User: The target is a POP5-like subunit of ribonuclease P/MRP from the sea star Asterias, possibly just one domain, and the binder is a nanobody.

Target: MVRLKNRYFLCEMVFEDPNSRAFSIVTQNIYAAVKSKVRDTHGDYGLAAISWGLSVRYLNSHTGLVMIRVRRHHQKILGSTLPFITSIARCPLSLRTIHVSGTIRSCQKFLVKFNRQQLVVLLRQCKTKEERIQVKESIKKCSVLAKEKKSHNTASGNTSFS

Starting nanobody: QVQLAESGGGLVQAGGSLRLSCAASGRTDNLYEMGWFRQAPGKERDFVAGINVEYDAPYYADSVKGRFTITRDNYKNTLYLQMDSLKPEDTAVYYCKGDLDDDDDDDDYPVWGQGTLVTVSS

Structure prediction before any mutation:
Amino acid sequence: MVRLKNRYFLCEMVFEDPNSRAFSIVTQNIYAAVKSKVRDTHGDYGLAAISWGLSVRYLNSHTGLVMIRVRRHHQKILGSTLPFITSIARCPLSLRTIHVSGTIRSCQKFLVKFNRQQLVVLLRQCKTKEERIQVKESIKKCSVLAKEKKSHNTASGNTSFS
Amino acid sequence: QVQLAESGGGLVQAGGSLRLSCAASGRTDNLYEMGWFRQAPGKERDFVAGINVEYDAPYYADSVKGRFTITRDNYKNTLYLQMDSLKPEDTAVYYCKGDLDDDDDDDDYPVWGQGTLVTVSS
Repeated sequence: MVRLKNRYFLCEMVFEDPNSRAFSIVTQNIYAAVKSKVRDTHGDYGLAAISWGLSVRYLNSHTGLVMIRVRRHHQKILGSTLPFITSIARCPLSLRTIHVSGTIRSCQKFLVKFNRQQLVVLLRQCKTKEERIQVKESIKKCSVLAKEKKSHNTASGNTSFS
Repeated sequence: QVQLAESGGGLVQAGGSLRLSCAASGRTDNLYEMGWFRQAPGKERDFVAGINVEYDAPYYADSVKGRFTITRDNYKNTLYLQMDSLKPEDTAVYYCKGDLDDDDDDDDYPVWGQGTLVTVSS
């Protein structure tokens, strides 16, 4: 049985307005924005090539982190397209690729390290006790990326890596 | 294990219509992508239409856009391809494909049907 090889692009959403948050952005918005920009940069041929197997596997609205899966053979299409995305769901932002990997395990290791650094920054930005609790719980859940899958269809922020 | 079984192929005159079906059986809960490919005699297998199961998002090869419609019945685990305005160039063996996400592995697995022949006469 031939195995399908993937690449995982871990990206940070960097908002043009520093007060903007990813709370209104869902994985479907990111998926649509990527496909639209691939069509702009690589034409309908590039869009057709990348569409099979393209998925947004992870989104954390507190950290702004996104993981995008693409087939290995088409990773250059995705990699060259991502820098040209300037908005998602009408929210101005850019995507900064911070890690590219062939395995979810490598992304998990990177996320644990990255999230520790981000926790300090995010806690300093919290104004209420409830905000601090939400941030801590969000980052804690991110750290168990591959072992907590129950559904591929959950899109409500950082609760699932399906 | 997942199995795919196509049906609905046959002989049709140019300008006619056919509807292909692909019944998925077995452990189908991990299917995340499904679609249709075709292979004309002496040619490589070409993409026709696909659907992302998570987003219910169909997409098409340029050669069939506007003429073919892919749909999925989640309750029956059945994928459909409605083919309208058929041309002799559409003559091929049509294959159903599904990609499975292995929850415990970073690799995914493709599954293919056996194919169904569509012949479009002029």

Where do they meet?

Model: All structures and binding outcomes here come from computation, not measurement. The site spans the target's Trp52 loop, a helix bearing Tyr31, and a basic region including Arg3, Arg57, Arg69 and Arg71. Numbering is sequential along each chain, without an antibody scheme. Each round mutates the incumbent, the best nanobody so far, and is compared with it.

User: What happens with Gly50Glu, Lys97Pro, Asp102Gly and Asp105Asn?

Model: They are predicted to diminish binding sharply, leaving no reliable pose. In the incumbent, Gly50 grazes target Trp52, Lys97 packs against it, and Asp105 pairs with target Arg3; Asp102 has no regular partner. Crowding the tryptophan or removing charge could each hurt.

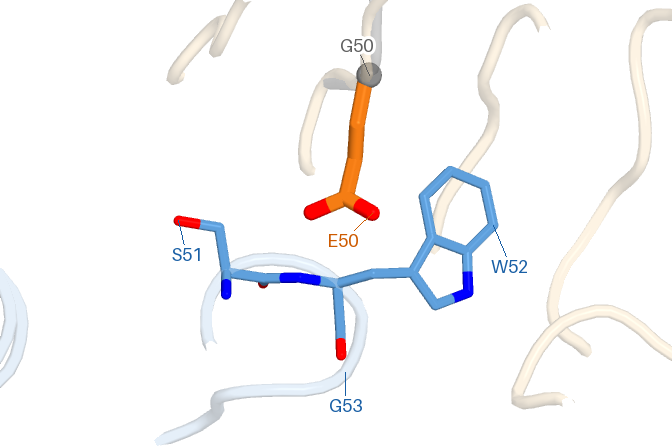
Gly50Glu is overlaid on the incumbent's pose near Ser51, Trp52 and Gly53, with the old side chain gray, the new orange and target residues blue. The close-ups each come from a single predicted structure, whose polar contacts are dashed; the text counts only contacts that most of the models share.

User: How about Tyr55Phe and Tyr109Lys?

Model: Predicted binding diminishes greatly, and the placement becomes uncertain. CDR2's Tyr55 lies against target Thr27, Gln28 and Tyr31, while CDR3's Tyr109 touches target Met1 and hydrogen-bonds to Arg3. Phenylalanine keeps the ring, whereas lysine brings positive charge toward an arginine, making it the likelier problem.

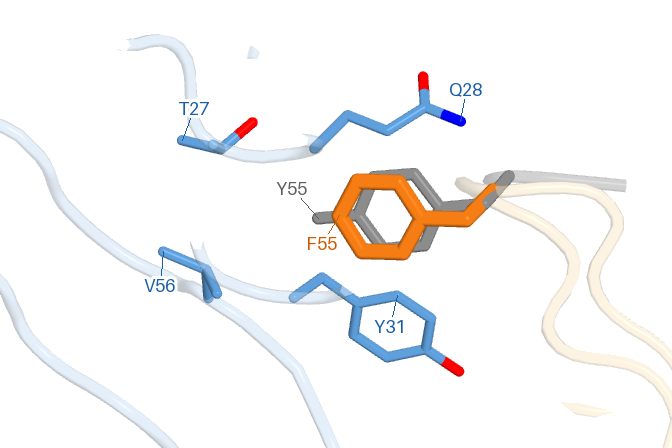
Tyr55Phe is shown with target Thr27, Gln28, Tyr31 and Val56.

User: And Asn52His with Tyr55Leu?

Model: This pair is predicted to diminish binding severely, with no dependable pose. Both original CDR2 residues rest on target Tyr31. Histidine adds bulk and leucine removes a flat ring, so either may spoil the fit.

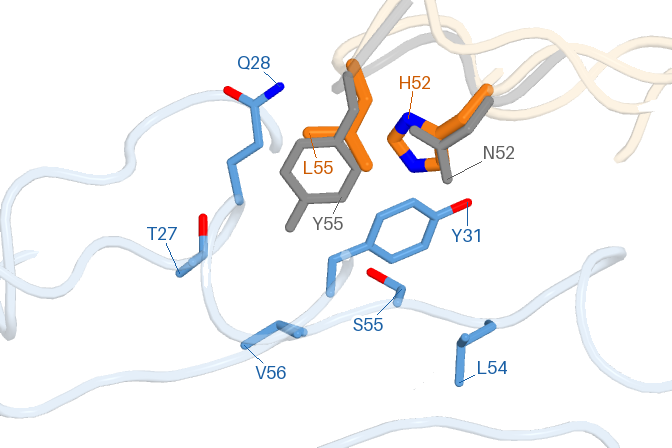
Asn52His and Tyr55Leu are overlaid on the incumbent's pose near target Thr27, Gln28 and Tyr31.

User: What of Glu33Trp, Asn52Ile, Tyr55His and Asp102Arg?

Model: Binding is expected to diminish steeply, and no clear pose emerges. CDR1's Glu33 packs on target Trp52 and hydrogen-bonds to the Gly53 backbone, an arrangement tryptophan probably cannot copy. Both CDR2 contacts with target Tyr31 change too, and CDR3 becomes less acidic, so the cause is unresolved.

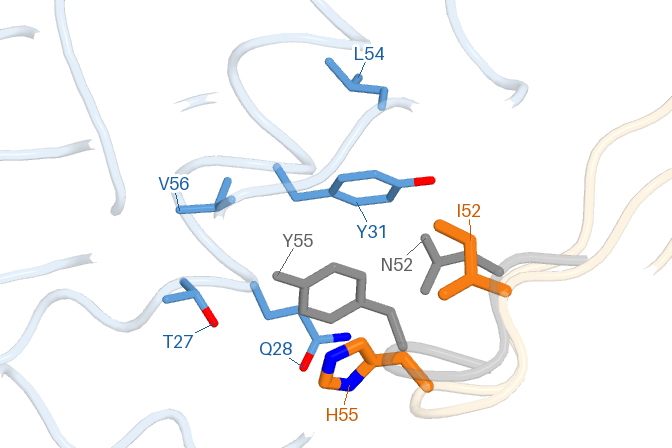
Asn52Ile and Tyr55His are overlaid on the incumbent's pose beside target Thr27, Gln28 and Tyr31.

User: What do Lys97Met and Tyr109Phe do?

Model: They are predicted to diminish binding greatly, and the complex is no longer well defined. Methionine drops Lys97's charge beside target Trp52, and phenylalanine lacks Tyr109's hydrogen-bonding hydroxyl near target Arg3. Either polar group may matter.

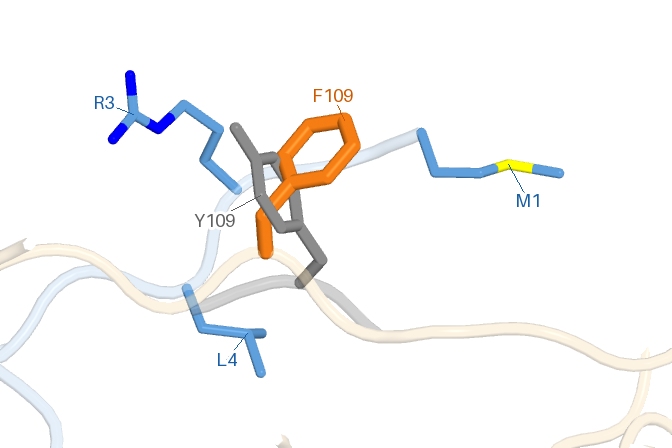
Tyr109Phe appears with target Met1, Arg3 and Leu4.

User: Suppose the mutations are Tyr32Met and Glu54Leu?

Model: The prediction is diminished binding. Tyr32 packs on target Arg69 and hydrogen-bonds to Arg71, but methionine finds no lasting contact. Position 54 goes from packing on target Asn153 to brushing Phe161. Binder Asp108 loses its hydrogen bond to target Asn6 while Asp106 gains one, suggesting rearrangement without enough compensation.

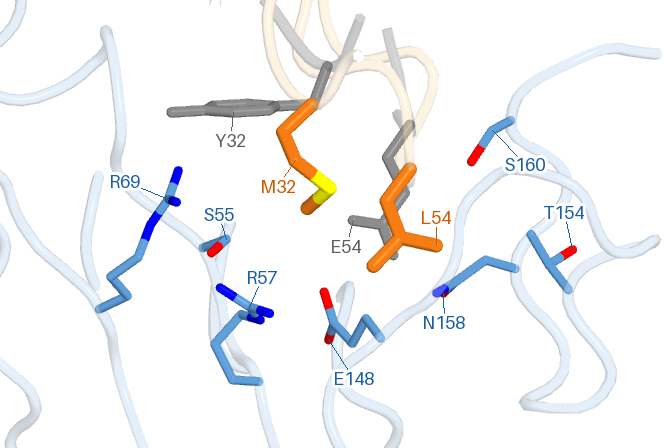
Tyr32Met and Glu54Leu are drawn with target residues including Ser55, Arg57 and Arg69.

User: What about Asp99Met and Asp103Trp?

Model: These CDR3 mutations are predicted to diminish binding heavily, with no trustworthy pose. Asp99 packs on target Leu4 and Trp52, hydrogen-bonds to that tryptophan and forms a salt bridge with Arg71. Asp103 touches target Lys149. Hydrophobic replacements plausibly suit these basic neighbors poorly.

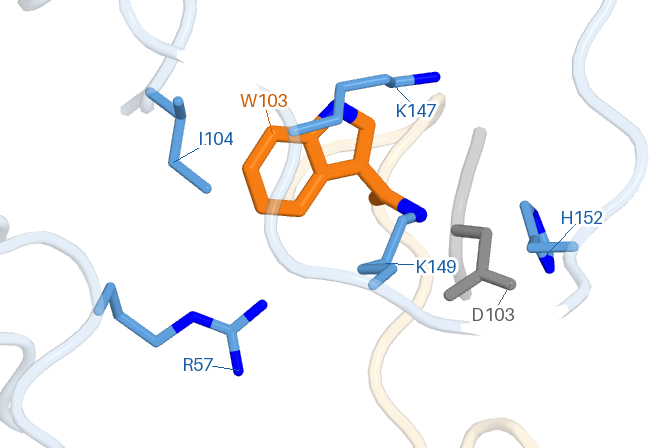
Asp103Trp is shown near target Arg57, Lys147 and Lys149.

User: How do Gly35Ser, Tyr55Trp, Asp106Arg and Asp107Ser fare?

Model: Computed binding diminishes drastically, and the pose is unresolved. Gly35 skims target Trp52 and Tyr55 meets the helix, so larger residues may crowd both. Asp106 touches target Thr103, and Asp107 pairs with target Lys5; replacing them probably weakens electrostatic attraction.

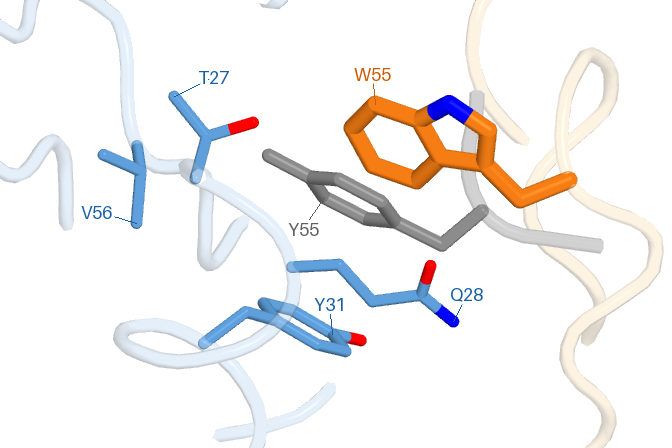
Tyr55Trp is overlaid on the incumbent's pose by target Thr27, Gln28 and Tyr31.

User: And Asn30Gly with Glu33Asp?

Model: They are predicted to boost binding, and this variant becomes the incumbent. Asp33 keeps the contacts with target Trp52 and Gly53 and adds a salt bridge to Arg69. The shorter side chain may position its charge better. Position 30 only trades a glancing contact with target His152 for one with Lys150, though its contribution is not isolated.

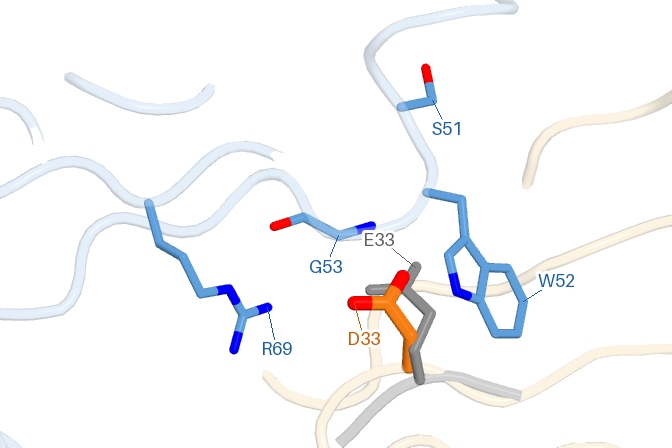
Glu33Asp is drawn with target Trp52, Gly53 and Arg69.

User: What follows from Tyr32Phe, Tyr55Ser, Asp106Thr and Asp107Ser?

Model: The set is predicted to diminish binding sharply, without a settled pose. In this incumbent, Tyr32 hydrogen-bonds to target Arg69, Tyr55 to Thr27, and Asp106 to the Arg105 backbone, while Asp107 pairs with target Arg3. Losing the ring at position 55 and both charges could outweigh anything the replacements offer.

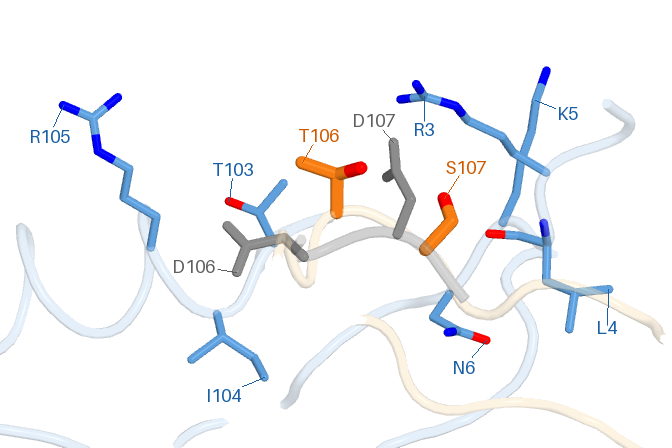
Asp106Thr and Asp107Ser are overlaid on the incumbent's pose near target Arg3, Thr103 and Arg105.

User: What about Glu54Trp and Tyr55Val?

Model: A large predicted drop in binding follows, with no credible placement. Tryptophan removes Glu54's like-charge pairing with target Glu148 but is bulky, and valine probably covers too little of the helix around target Tyr31.

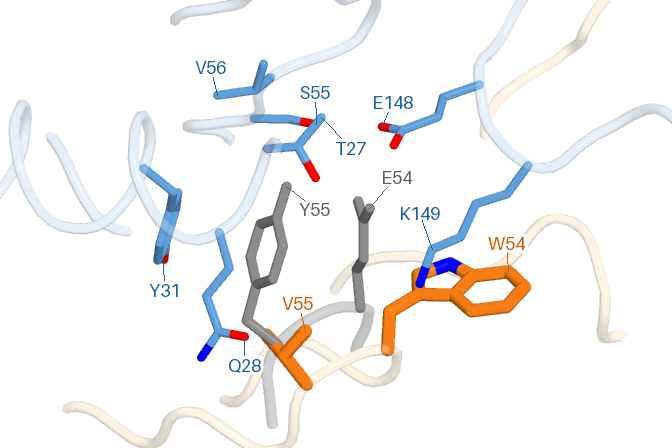
Glu54Trp and Tyr55Val are overlaid on the incumbent's pose near target Tyr31, Val56 and Glu148.

User: And Tyr55Asn, Asp102Glu, Asp103Arg and Asp105Glu?

Model: Together they are predicted to diminish binding greatly, leaving the pose in doubt. Asp102 has a backbone hydrogen bond with target Lys147, Asp103 touches Lys150, and Asp105 grazes Arg3. The glutamates preserve charge, so arginine near lysines and the missing ring at position 55 are the stronger suspects.

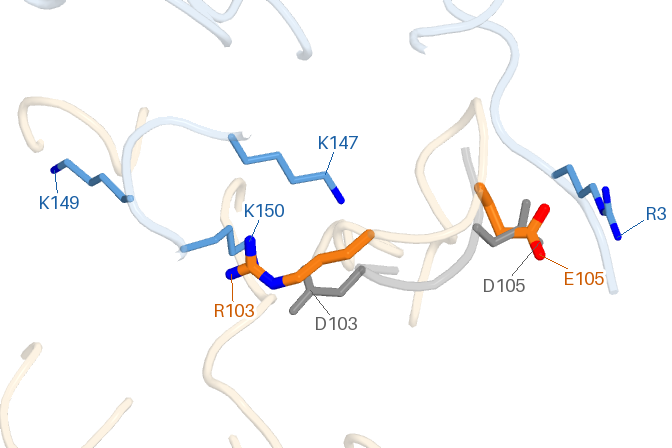
Asp103Arg and Asp105Glu are overlaid on the incumbent's pose by target Arg3, Lys147 and Lys150.

User: How about Glu54Gln and Tyr55Phe?

Model: Predicted binding gets a boost, making this the incumbent. Neutral Gln54 removes the likely repulsion from target Glu148 and hydrogen-bonds to the Val56 backbone. Phe55 gives up the hydrogen bond to target Thr27 but keeps the helix packing and reaches Val56. The pose shifts, and binder Asp102 and Asp107 gain salt bridges to target Arg3 and Lys5, respectively. Phenylalanine's success here casts further suspicion on Tyr109Lys in the second round.

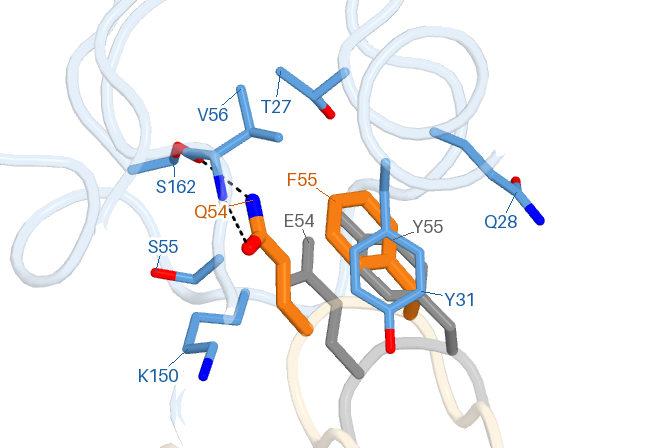
Glu54Gln and Tyr55Phe appear with target Thr27, Gln28, Tyr31 and Val56.

User: What happens with Tyr59Asn and Asp99Trp?

Model: Binding is predicted to diminish severely, with no reliable arrangement. CDR2's Tyr59 packs on target Ser51 and Trp52 and hydrogen-bonds to the latter's backbone. Asparagine may fall short, while tryptophan at position 99 cannot keep the salt bridge to target Arg71.

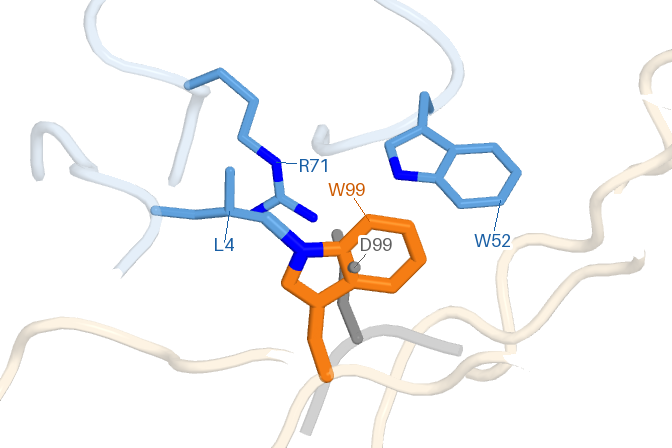
Asp99Trp is shown with target Leu4, Trp52 and Arg71.

User: And Asp33Val with Gly35Ile?

Model: They are expected to diminish binding steeply, and no convincing pose remains. Valine cannot reproduce Asp33's polar bonds to target Gly53 and Arg69, and isoleucine may intrude on target Trp52.

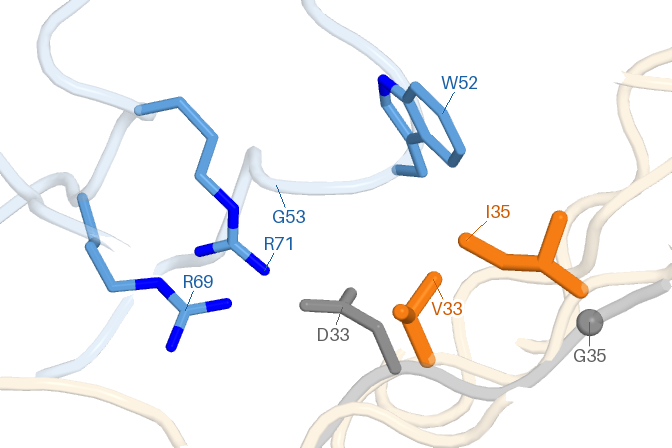
Asp33Val and Gly35Ile are drawn beside target Trp52, Gly53 and Arg69.

User: What of Leu31Asp and Pro110Tyr?

Model: These are predicted to diminish binding. Binder position 31 has no consistent contact either way. Tyr110 retains proline's packing on target Leu4 and adds packing and a backbone hydrogen bond with Val2. However, the pose shifts: binder Asp101 and Asp102 lose salt bridges to target Arg57 and Arg3, and binder Asp62 approaches target Asp44. Those costs may exceed the gains.

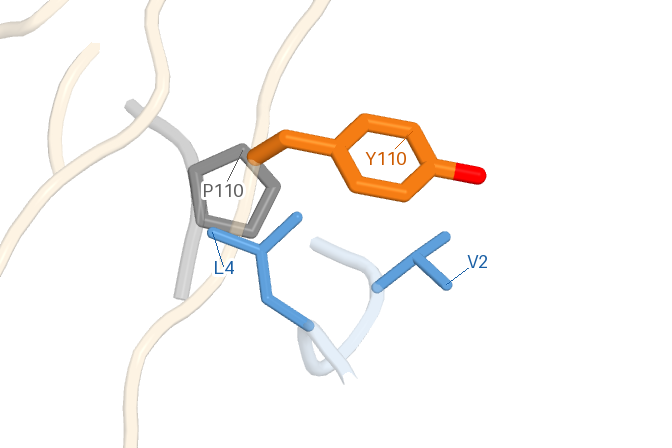
Pro110Tyr is shown against target Val2 and Leu4.

User: How do Tyr32Ser, Ala57Ser, Leu100Val and Pro110Ala fare?

Model: They are predicted to boost binding, giving a new incumbent. Ser57 still packs on target Tyr31 and adds a hydrogen bond to Lys35. Ala110 keeps target Leu4 and bonds backbone to backbone with Val2, plausibly through the amide hydrogen that proline lacks. Position 32 barely meets the target before or after, and position 100 makes no steady contact. As the pose shifts, binder Asp101 gains a salt bridge to target Arg69, while those from Asp102 to Arg3 and Asp107 to Lys5 disappear. No single mutation can be credited.

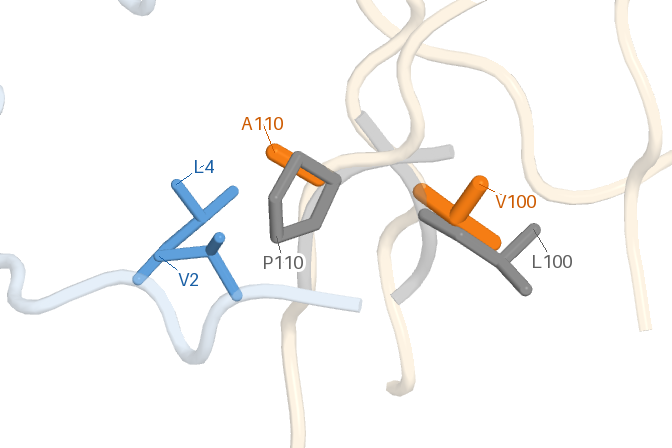
Leu100Val and Pro110Ala appear with target Val2 and Leu4.

User: Which design is best overall?

Model: This incumbent, with a confidently modelled interface and far better predicted binding than the start. It carries Asn30Gly, Tyr32Ser, Glu33Asp, Glu54Gln, Tyr55Phe, Ala57Ser, Leu100Val and Pro110Ala.

Final nanobody: QVQLAESGGGLVQAGGSLRLSCAASGRTDGLSDMGWFRQAPGKERDFVAGINVQFDSPYYADSVKGRFTITRDNYKNTLYLQMDSLKPEDTAVYYCKGDVDDDDDDDDYAVWGQGTLVTVSS

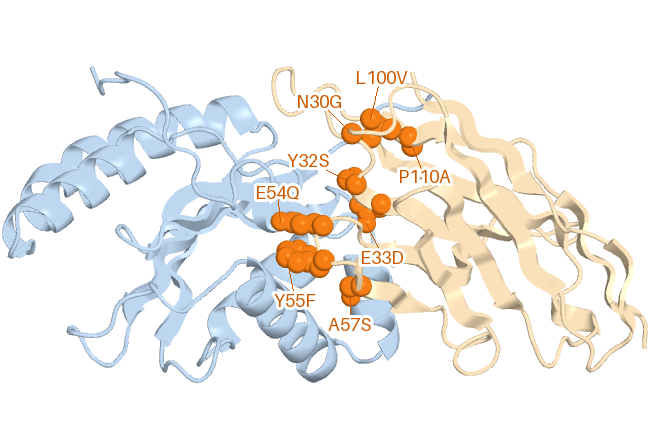
The final complex shows the target in pale blue and the binder in pale orange, with side chains that differ from the start as orange spheres.

User: So what does this target want from a binder?

Model: The predictions favor enclosing target Trp52 with binder Phe37, Phe47, Tyr59, Lys97, Asp33 and Asp99, while keeping glycine at positions 35 and 50. At the target's Tyr31 helix and adjoining strand, they favor phenylalanine or tyrosine at binder position 55, with neutral polar Asn52, Gln54 and Ser57 around it.

The basic region suits aspartates: binder Asp33, Asp101 and Asp108 pair with target Arg69, Asp99 with Arg71, Asp103 with Arg57, and Asp107 with Arg3. The target's N-terminus suits binder Tyr109 and a small residue at position 110 that can donate a backbone hydrogen bond.

The predictions disfavor positive or bulky hydrophobic replacements for CDR3's aspartates, crowding target Trp52, and losing the six-membered ring at binder position 55. Because every round combines mutations, each individual preference remains an inference.